Sequential mutation of an antibody Fv against an XRE family transcriptional regulator from Comamonadaceae

The target was an XRE family transcriptional regulator from Comamonadaceae; the sequence used may be one domain of it.

Target sequence: MDNLKTRILGMKTEERDQLASSAGTTRGLLNQIAFGGKQIELGLADCFVALLPGLTLDGIPLTERARRQAKVRASAKRRRPAVAEAEQGV

Starting antibody Fv, each chain numbered sequentially from its first residue: VH: QVQLQESGAEVMKPGASVKISCKATGYTFTKYEMEWMKQRPGGGLEYIGEIEPKDGDAYYNEKFKGKATFTADTSSNTAYMQLSSLTSEDSAVYYCARNDNNDDYWGQGTTLTVSS VL: DIELTQSPATLSVTPGDSVSLSCRASQSIDDGLHWYQQKSHEPPRLLIKYATTLLSGIPSRFSGSGSGTDFTLSINSVETEDFGMYFCGQERSQPETFGGGTKLEIK

Co-folded model of the target and the binder:
Amino acid sequence: MDNLKTRILGMKTEERDQLASSAGTTRGLLNQIAFGGKQIELGLADCFVALLPGLTLDGIPLTERARRQAKVRASAKRRRPAVAEAEQGV
Amino acid sequence: QVQLQESGAEVMKPGASVKISCKATGYTFTKYEMEWMKQRPGGGLEYIGEIEPKDGDAYYNEKFKGKATFTADTSSNTAYMQLSSLTSEDSAVYYCARNDNNDDYWGQGTTLTVSS
Amino acid sequence: DIELTQSPATLSVTPGDSVSLSCRASQSIDDGLHWYQQKSHEPPRLLIKYATTLLSGIPSRFSGSGSGTDFTLSINSVETEDFGMYFCGQERSQPETFGGGTKLEIK
């Protein structure tokens, strides 16, 4: 399964630094994810999903709080699928 | 401009503890990790570990687990490293350093001497 | 831990000479090798990142080459301010590790 840890480990060091900069974080945090088992919050996780094609939240080590927030968000989308997004027109 | 200012030189007895500070100015303290390095006389550099000031998460090189403890105070923009149970092996210059994609910044170094 | 072996331990040269410093990793670190210069009583100064990328403000007489396990720092026409210690360091794998250094000294 493709996940954030294996994506980071497959990158050259310069590519990791570019990813960190694009996500608004640091190479040190990427190292803690890849080597230290660090769990991350949902905001940063969403950035990685947006930056890395094919990555989903299932492939990201989420904190307990982020995991709960992701469950709540997923349940709301199942009850209101694409139609709910059309209603966001403010 | 980025500046890292470390606390002054320390002379300590074996078995004591010491706390080295690193005050950061010229950047958003919580945006970057702070690294800690050890350099013994005539020796190369050793990486001790790093701390994320935003949440206090730290990574320690296995060689320094139980020896070093990192903290960070976001209200004073200061990182700390405590070294415990000091021995002569702990006599060294200690640096704090901040990573950047384009540059790195180092404190001036804190000389620790452990002698009986 | 990834071991970095620098050679030679000491280089004695005359200003104007060109030199090469070696760093070998115990396993592949791809581009994750950096070069530092350190003068007496100063912290290290980063010269080269990612094996080959020269930092802003570093003279163009410095260059880096290699990838994987074998890396070289080259100084074309050494100047008097270039004498001092040179370290390689790796950030590909945790923990970060450093080589033992090469002393560049005046002959």
């Amino acid at each position: 399964m493709d996940n954030l840890k294996t994506r980071i480990l497959g990158m050259k060091t310069e590519e990791r630094d570019q990813l960190a900069s694009s996500a608004g974080t640091t190479r040190g945090l990427l190292n803690q994810i890849a080597f230290g088992g660090k769990q991350i919050e949902l905001g940063l996780a969403d950035c990685f999903v947006a930056l890395l094609p094919g990555l989903t939240l299932d492939g990201i080590p989420l904190t307990e709080r982020a995991r709960r927030q992701a469950k709540v968000r997923a349940s709301a989308k199942r009850r209101r699928p694409a139609v709910a997004e059309a209603e966001q027109g403010v | 401009q980025v500046q890292l200012q470390e606390s002054g030189a320390e002379v300590m007895k074996p078995g004591a503890s010491v706390k080295i500070s690193c005050k950061a100015t010229g950047y958003t303290f919580t945006k970057y990790e702070m690294e800690w390095m050890k350099q013994r006389p005539g020796g190369g550099l050793e990486y001790i570990g790093e701390i994320e000031p935003k949440d206090g998460d730290a990574y320690y090189n296995e060689k320094f687990k139980g020896k070093a403890t990192f903290t960070a105070d976001t209200s004073s923009n200061t990182a700390y490293m405590q070294l415990s149970s000091l021995t002569s092996e702990d006599s060294a210059v200690y640096y704090c350093a901040r990573n950047d994609n384009n540059d790195d910044y180092w404190g001036q170094g804190t000389t620790l001497t452990v002698s009986s | 831990d990834i071991e970095l072996t620098q050679s030679p331990a000491t280089l004695s040269v005359t200003p104007g000479d060109s030199v090469s410093l070696s760093c070998r990793a115990s396993q592949s670190i791809d581009d994750g090798l950096h070069w530092y210069q350190q003068k007496s009583h100063e912290p290290p100064r980063l010269l080269i990142k990612y094996a080959t990328t020269l930092l802003s403000g570093i003279p163009s007489r410095f260059s880096g080459s290699g990838s994987g396990t074998d890396f070289t720092l080259s100084i074309n026409s050494v100047e008097t301010e270039d004498f001092g210690m040179y370290f390689c360091g790796q950030e590909r794998s945790q923990p970060e590790t450093f080589g033992g250094g090469t002393k560049l000294e005046i002959k």

All structures and all effects on binding described here were computed, and none was measured.

The first variant, VH N102E + VL E91D, changed CDR-H3 and CDR-L3 and was predicted to strengthen binding, so it became the incumbent. VL Glu91 had formed a salt bridge with Arg27 of the target. Asp91 kept that salt bridge and added a hydrogen bond from its own backbone to Arg27, although its negative charge also lay close to the target's Asp17. VH residue 102 had no steady target contact before or after. The added bond may have contributed, but the two mutations were not separated.

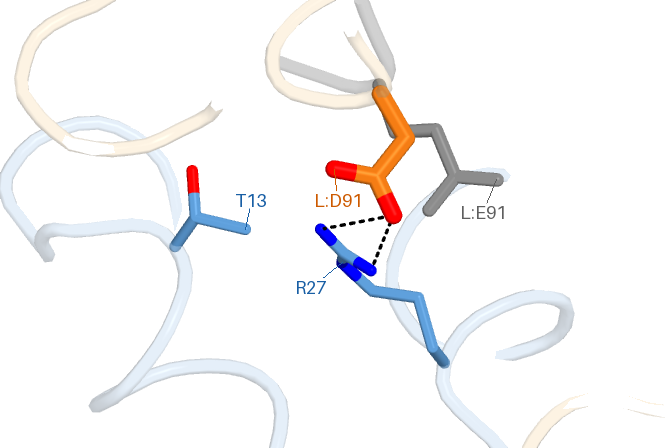
Close-up of VL E91D with target residues Thr13 and Arg27; the old side chain is gray, the new one orange and the target blue. Throughout, dashed lines are the polar contacts of just the one model drawn; some don't hold up in repeat predictions, and the text doesn't count them.

The variant VH E50R + VL G32Y, in CDR-H2 and CDR-L1, was computed to be strongly unfavorable, and the incumbent was retained. VH Glu50 had made only slight contact with the target's Gly28, and VL Gly32 with its Thr13. The model did not place the variant reliably, so its new contacts could not be read. Both mutations introduced much larger side chains, and crowding is a possible reason.

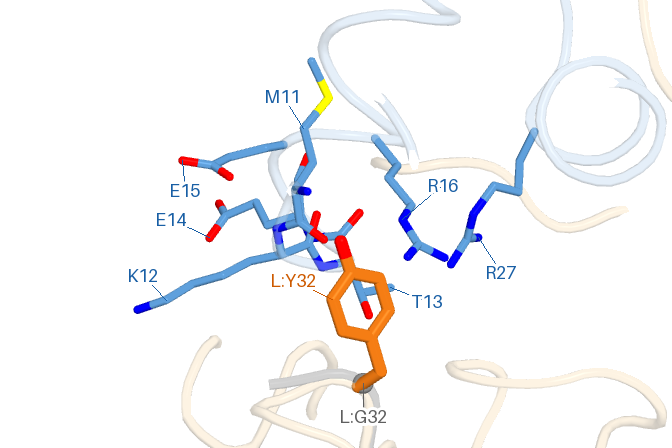
Close-up of VL G32Y, laid onto the earlier design's pose, with target residues Met11, Lys12, Thr13, Glu14, Glu15, Arg16 and Arg27.

The variant VL G32Q + Y50E, in CDR-L1 and CDR-L2, was predicted to weaken binding greatly and was not carried forward. VL Tyr50 had packed against Thr13, Glu14 and Asp17 of the target and hydrogen-bonded to Asp17. Glu50 would have put a negative charge beside two acidic target residues, so repulsion probably contributed. Gly32 was replaced at the same time, which leaves the share of each mutation unknown.

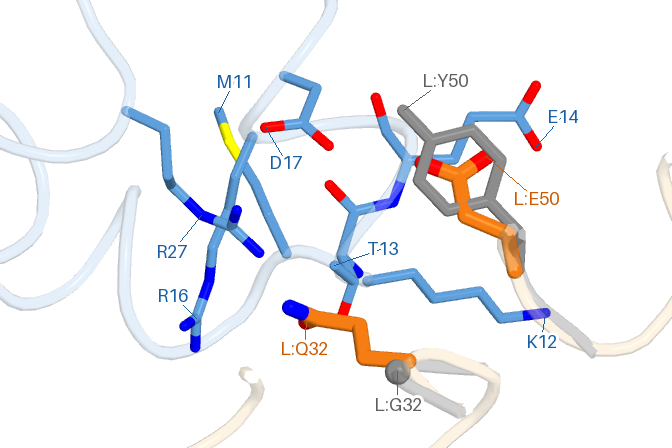
Close-up of VL G32Q + Y50E, laid onto the earlier design's pose, with target residues Met11, Lys12, Thr13, Glu14, Arg16, Asp17 and Arg27.

The variant VL D31N + Q94Y, in CDR-L1 and CDR-L3, was predicted to be highly damaging, and the incumbent stood. VL Asp31 had packed on the target's Lys12 and Thr13 and hydrogen-bonded to Thr13 and to the backbone of Thr13 and Glu14. VL Gln94 had packed on Asn31 of the target. Asn can still form hydrogen bonds, and losing the charge should have eased repulsion from Glu14, so the contacts do not explain so large a drop.

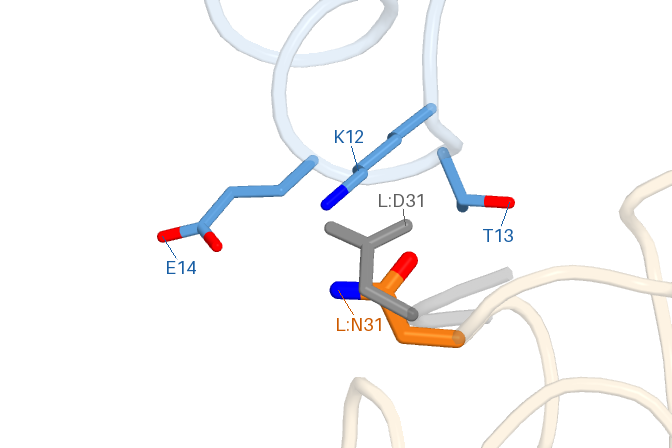
Close-up of VL D31N with target residues Lys12, Thr13 and Glu14.

The variant VL D31N + G32A, confined to CDR-L1, was expected to be a much weaker binder and was set aside. It altered the same Asp31 contacts with Lys12, Thr13 and Glu14 of the target, while Gly32 had touched Thr13 only lightly. Ala adds little bulk, so size alone is not an obvious cause. No dependable pose was obtained, and the result did not show which mutation mattered.

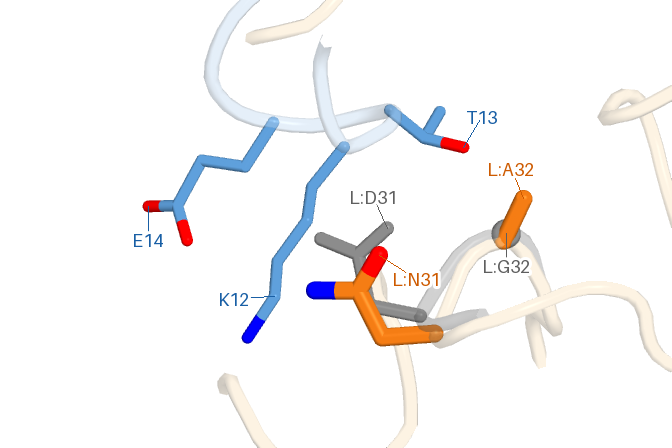
Close-up of VL D31N + G32A, laid onto the earlier design's pose, with target residues Lys12, Thr13 and Glu14.

The variant VH E33Q + N101K + VL Y50L was predicted to diminish binding severely, leaving the incumbent in place. In CDR-H1, VH Glu33 had hydrogen-bonded to the target's Thr26 and to the backbone of Gly28. In CDR-H3, VH Asn101 had packed on Asp17 and hydrogen-bonded to its backbone. VL Tyr50 had also bonded to Asp17, and Leu, being nonpolar, could not replace that bond through its side chain. This loss is one plausible factor among three simultaneous changes.

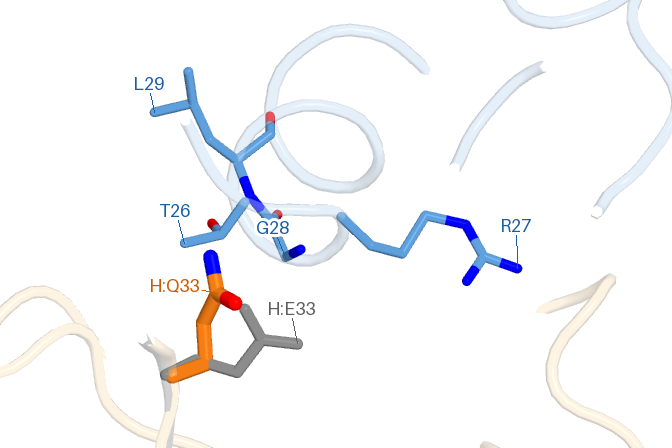
Close-up of VH E33Q, laid onto the earlier design's pose, with target residues Thr26, Arg27, Gly28 and Leu29.

The variant VH E33N + D57G + VL Q94Y was computed to be markedly unfavorable and was dropped. VH Asp57, in CDR-H2, had formed a salt bridge with Lys38 of the target, which Gly has no side chain to make. The loss of that charge pair may have contributed. VH Glu33, with its bonds at Thr26 and Gly28, and VL Gln94, which packed on Asn31, were changed as well, so no single mutation can be blamed.

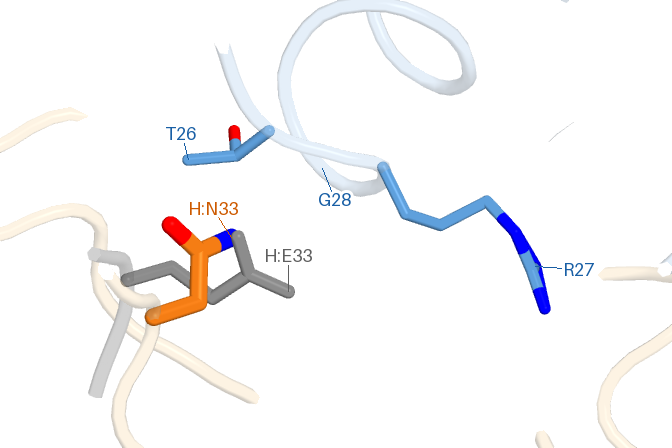
Close-up of VH E33N with target residues Thr26, Arg27 and Gly28.

The variant VH E33L + VL Q94S was predicted to be severely damaging, and the incumbent did not change. Leu33 could not reproduce the side-chain hydrogen bonds that VH Glu33 had made to the target's Thr26 and the Gly28 backbone, a likely cost of a nonpolar replacement. Ser94 was also smaller than the Gln that had packed on Asn31. The model offered no trustworthy placement from which to weigh the two.

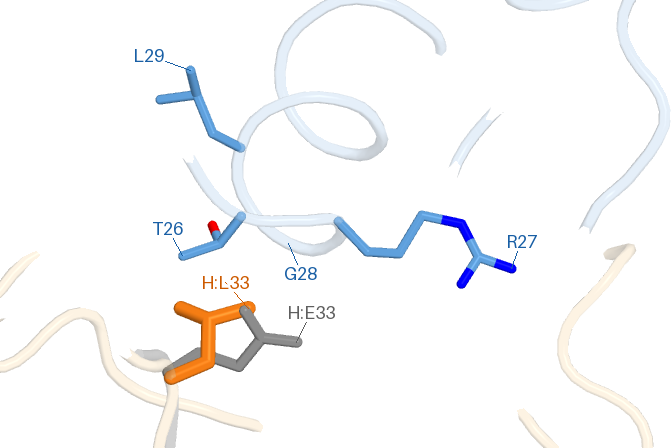
Close-up of VH E33L, laid onto the earlier design's pose, with target residues Thr26, Arg27, Gly28 and Leu29.

The variant VH Y32L + VL Y50N + D91L was expected to be a far weaker binder and was not retained. VL Asp91 had held Arg27 of the target through a salt bridge and a backbone hydrogen bond; Leu carries no charge and could not keep the salt bridge. VL Tyr50 lost its aromatic ring near Thr13, Glu14 and Asp17, and VH Tyr32 had only grazed Thr26. The loss of charge at position 91 may have mattered, but it was not tested alone.

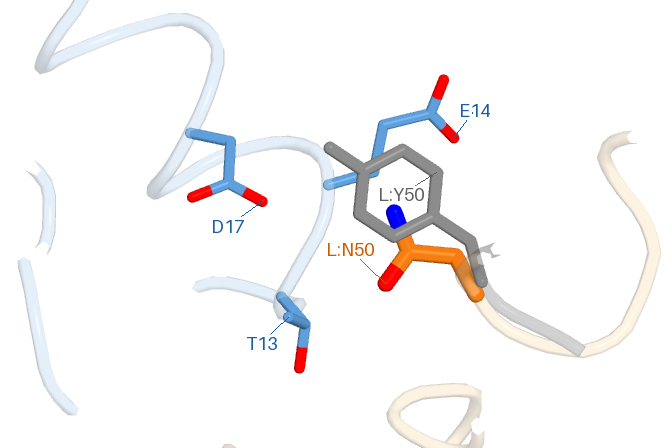
Close-up of VL Y50N, laid onto the earlier design's pose, with target residues Thr13, Glu14 and Asp17.

The variant VL D31P + D91G was predicted to weaken binding by a large margin, so the incumbent remained. Pro31 could not supply the side-chain hydrogen bonds of Asp31 to the target's Thr13 and to the backbone of Thr13 and Glu14. Gly91 could not form the salt bridge to Arg27. Either loss could have contributed, and the variant did not distinguish them.

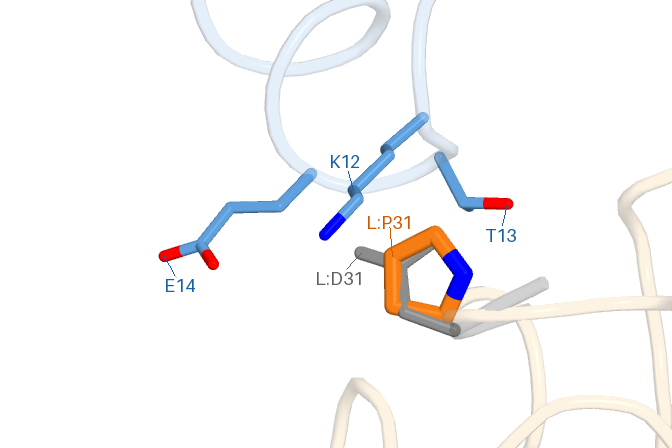
Close-up of VL D31P, laid onto the earlier design's pose, with target residues Lys12, Thr13 and Glu14.

The variant VH Y32F + VL D31S was predicted to be strongly disadvantageous and went no further. VH Tyr32 had only brushed the target's Thr26, and Phe differs from it by a single hydroxyl group. Ser31 remained polar but was shorter than Asp and uncharged, which may have made the contacts with Lys12, Thr13 and Glu14 harder to keep. Without a reliable pose, this remained a guess.

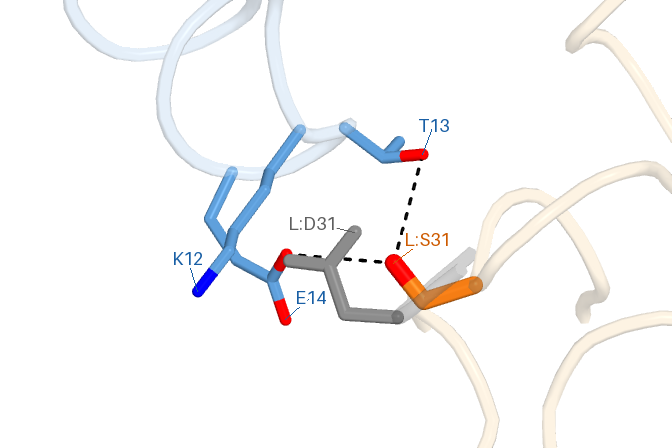
Close-up of VL D31S with target residues Lys12, Thr13 and Glu14.

The variant VH Y32G + VL Q94E was computed to be highly unfavorable, and the incumbent was kept. Gly32 removed an entire aromatic side chain near the target's Thr26, although that contact had been slight. Glu94 was close in size to Gln but added a negative charge where the neutral side chain had packed on Asn31. The known contacts do not account for the size of the effect.

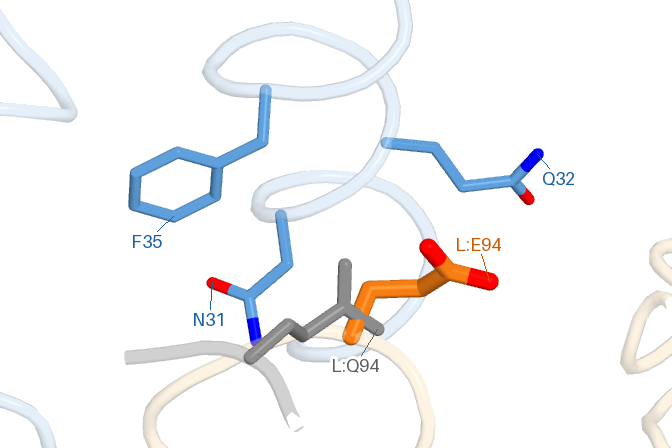
Close-up of VL Q94E with target residues Asn31, Gln32 and Phe35.

The variant VL D91N + S93E, within CDR-L3, was predicted to boost binding and became the new incumbent. Asn91 gave up the salt bridge to the target's Arg27 and touched Thr13 and Arg27 only lightly, while Glu93 packed on Phe35. Elsewhere, VH Glu33 and VH Glu35 both gained salt bridges with Arg27, and VH Glu52 lost a hydrogen bond to the backbone of Leu29. Removing the negative charge of Asp91 near the target's Asp17 may have helped, with the VH acids now pairing with Arg27.

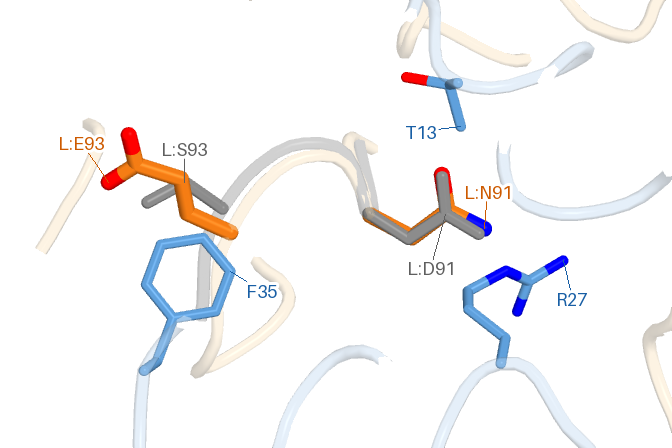
Close-up of VL D91N + S93E with target residues Thr13, Arg27 and Phe35.

The variant VH E52L + VL G32I + Y50N was predicted to be very damaging, and the incumbent was unchanged. VH Glu52, in CDR-H2, had packed on the target's Thr26 and hydrogen-bonded to it; nonpolar Leu could not keep that bond. Ile32 added bulk beside Thr13, and Asn50 removed the aromatic ring near Thr13, Glu14 and Asp17. Any of these changes could have contributed.

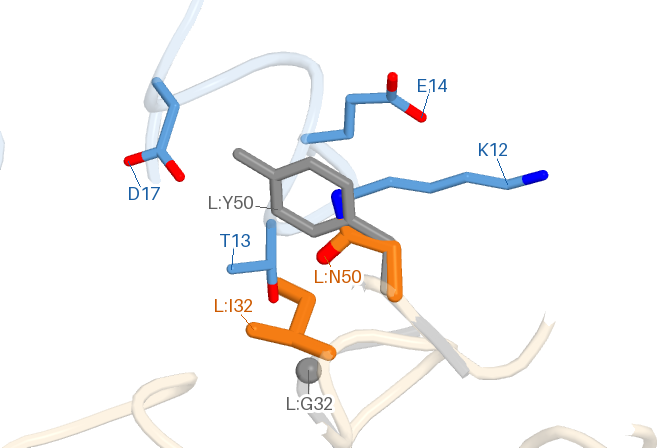
Close-up of VL G32I + Y50N, laid onto the earlier design's pose, with target residues Lys12, Thr13, Glu14 and Asp17.

The variant VL I29L + D31N + Y50I was expected to bind far more weakly and was rejected. VL Ile29 had made only light contact with the target's Thr13, and Leu is similar in size and polarity. Ile50, however, lacked both the aromatic ring of Tyr and the hydroxyl group needed for a side-chain hydrogen bond to Asp17. That is a reasonable partial explanation, with Asp31 altered in the same variant.

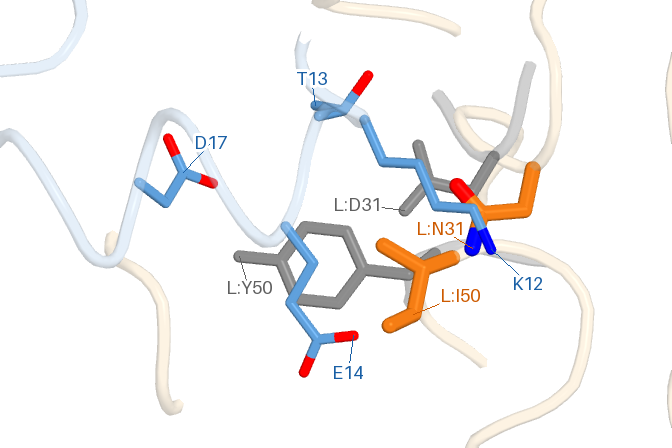
Close-up of VL D31N + Y50I, laid onto the earlier design's pose, with target residues Lys12, Thr13, Glu14 and Asp17.

The variant VH N99T + VL N91Q + E93S was predicted to be advantageous and replaced the incumbent. In CDR-H3, Thr99 hydrogen-bonded to the target's Arg27, which Asn99 had barely reached. In CDR-L3, the longer Gln91 also hydrogen-bonded to Arg27. Ser93 lost the packing on Phe35, VL Arg92 lost a hydrogen bond to the backbone of Met11, and the positive charge of VL Lys49 came close to Arg27. The new polar contacts with Arg27 may have outweighed these losses, though their separate effects are unknown.

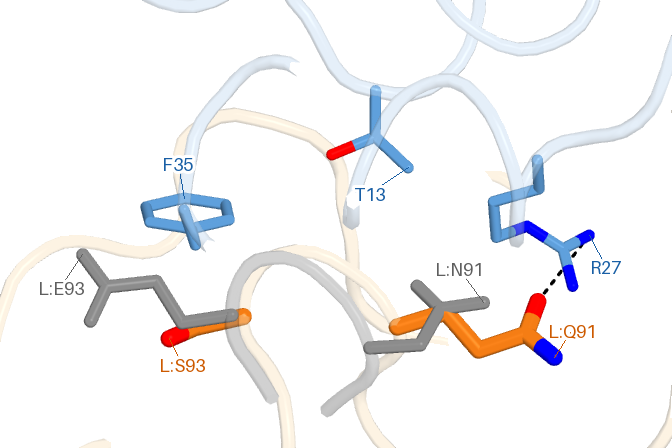
Close-up of VL N91Q + E93S with target residues Thr13, Arg27 and Phe35.

The variant VL Y50D + R92Y was computed to be severely unfavorable, and the incumbent was retained. Asp50 placed a negative charge near the target's Glu14 and Asp17, where repulsion was likely. VL Arg92 had packed on Arg16, received support from a backbone hydrogen bond to it, and used its side chain to bond to the backbone of Leu9. Tyr92 changed that side chain completely, so the two effects could not be separated.

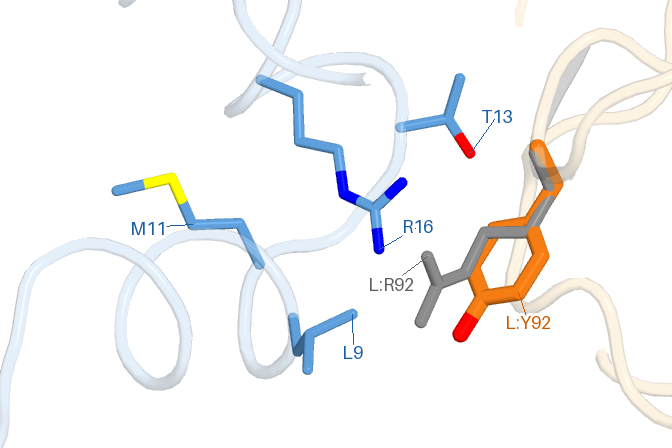
Close-up of VL R92Y, laid onto the earlier design's pose, with target residues Leu9, Met11, Thr13 and Arg16.

The variant VH Y59W + D100K was predicted to diminish binding greatly and was not adopted. Here the new contacts could be read. Trp59, like Tyr59, only skimmed the target's Gln32. Lys100 packed on Arg27 and Gly28, whereas VH Glu33 and VH Glu35 lost their salt bridges with Arg27 and VH Glu52 lost its hydrogen bond to Thr26. VH Glu33 gained packing on Gly28 and a hydrogen bond to the backbone of Leu29. Placing a positive charge against Arg27 probably disturbed its pairing with the VH acids.

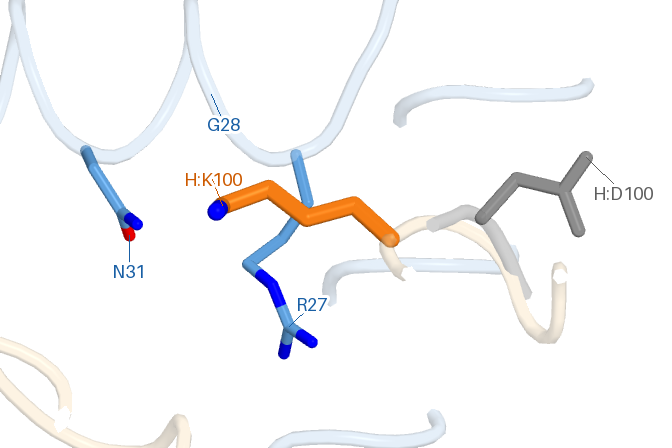
Close-up of VH D100K, with the old binder laid onto the new pose, and target residues Arg27, Gly28 and Asn31.

The overall best design was therefore the incumbent established by VH N99T + VL N91Q + E93S. It differed from the start by VH N99T + N102E and VL E91Q, position 93 having returned to Ser, and was predicted to be a far stronger binder than the starting Fv.

Best design: VH: QVQLQESGAEVMKPGASVKISCKATGYTFTKYEMEWMKQRPGGGLEYIGEIEPKDGDAYYNEKFKGKATFTADTSSNTAYMQLSSLTSEDSAVYYCARTDNEDDYWGQGTTLTVSS VL: DIELTQSPATLSVTPGDSVSLSCRASQSIDDGLHWYQQKSHEPPRLLIKYATTLLSGIPSRFSGSGSGTDFTLSINSVETEDFGMYFCGQQRSQPETFGGGTKLEIK

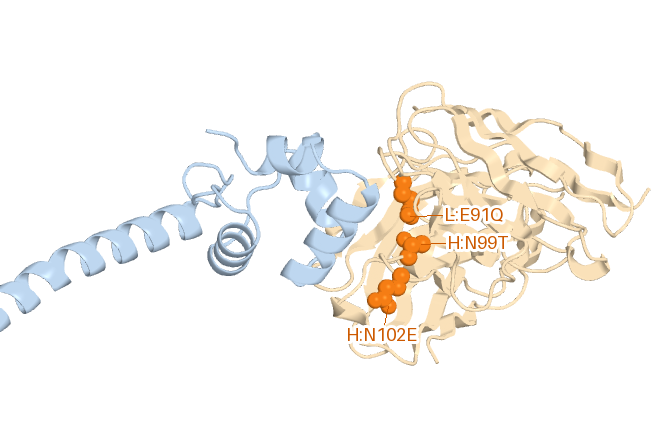
The whole final complex, with the target pale blue, the binder pale orange and the side chains that differ from the start shown as orange spheres.

For this target, the predictions favored acidic VH side chains around Arg27 and Lys38: Glu33 and Glu35 paired with Arg27, and Asp57 with Lys38. Glu52 complemented them at Thr26. Polar, uncharged side chains suited the remaining approaches to Arg27, with Thr at VH 99 and Gln at VL 91. At VL 91, Asp, Asn and Gln each appeared in an improved variant, while Leu and Gly appeared only in much weaker ones. On the VL side, the predictions favored keeping Asp31 at Thr13 and Glu14, Tyr50 at Thr13, Glu14 and Asp17, Arg92 at Leu9 and Arg16, and Gln94 at Asn31. Every variant that changed one of these four residues was predicted to bind far more weakly, as was every variant that changed VH Glu33 or VL Gly32. Each of those variants also carried another mutation, so the importance of any single position remains an inference. The modelled trends advise against acidic side chains at VL 50, nonpolar replacements for the hydrogen-bonding residues, added bulk at VL 32, and a positive charge from VH 100 facing Arg27.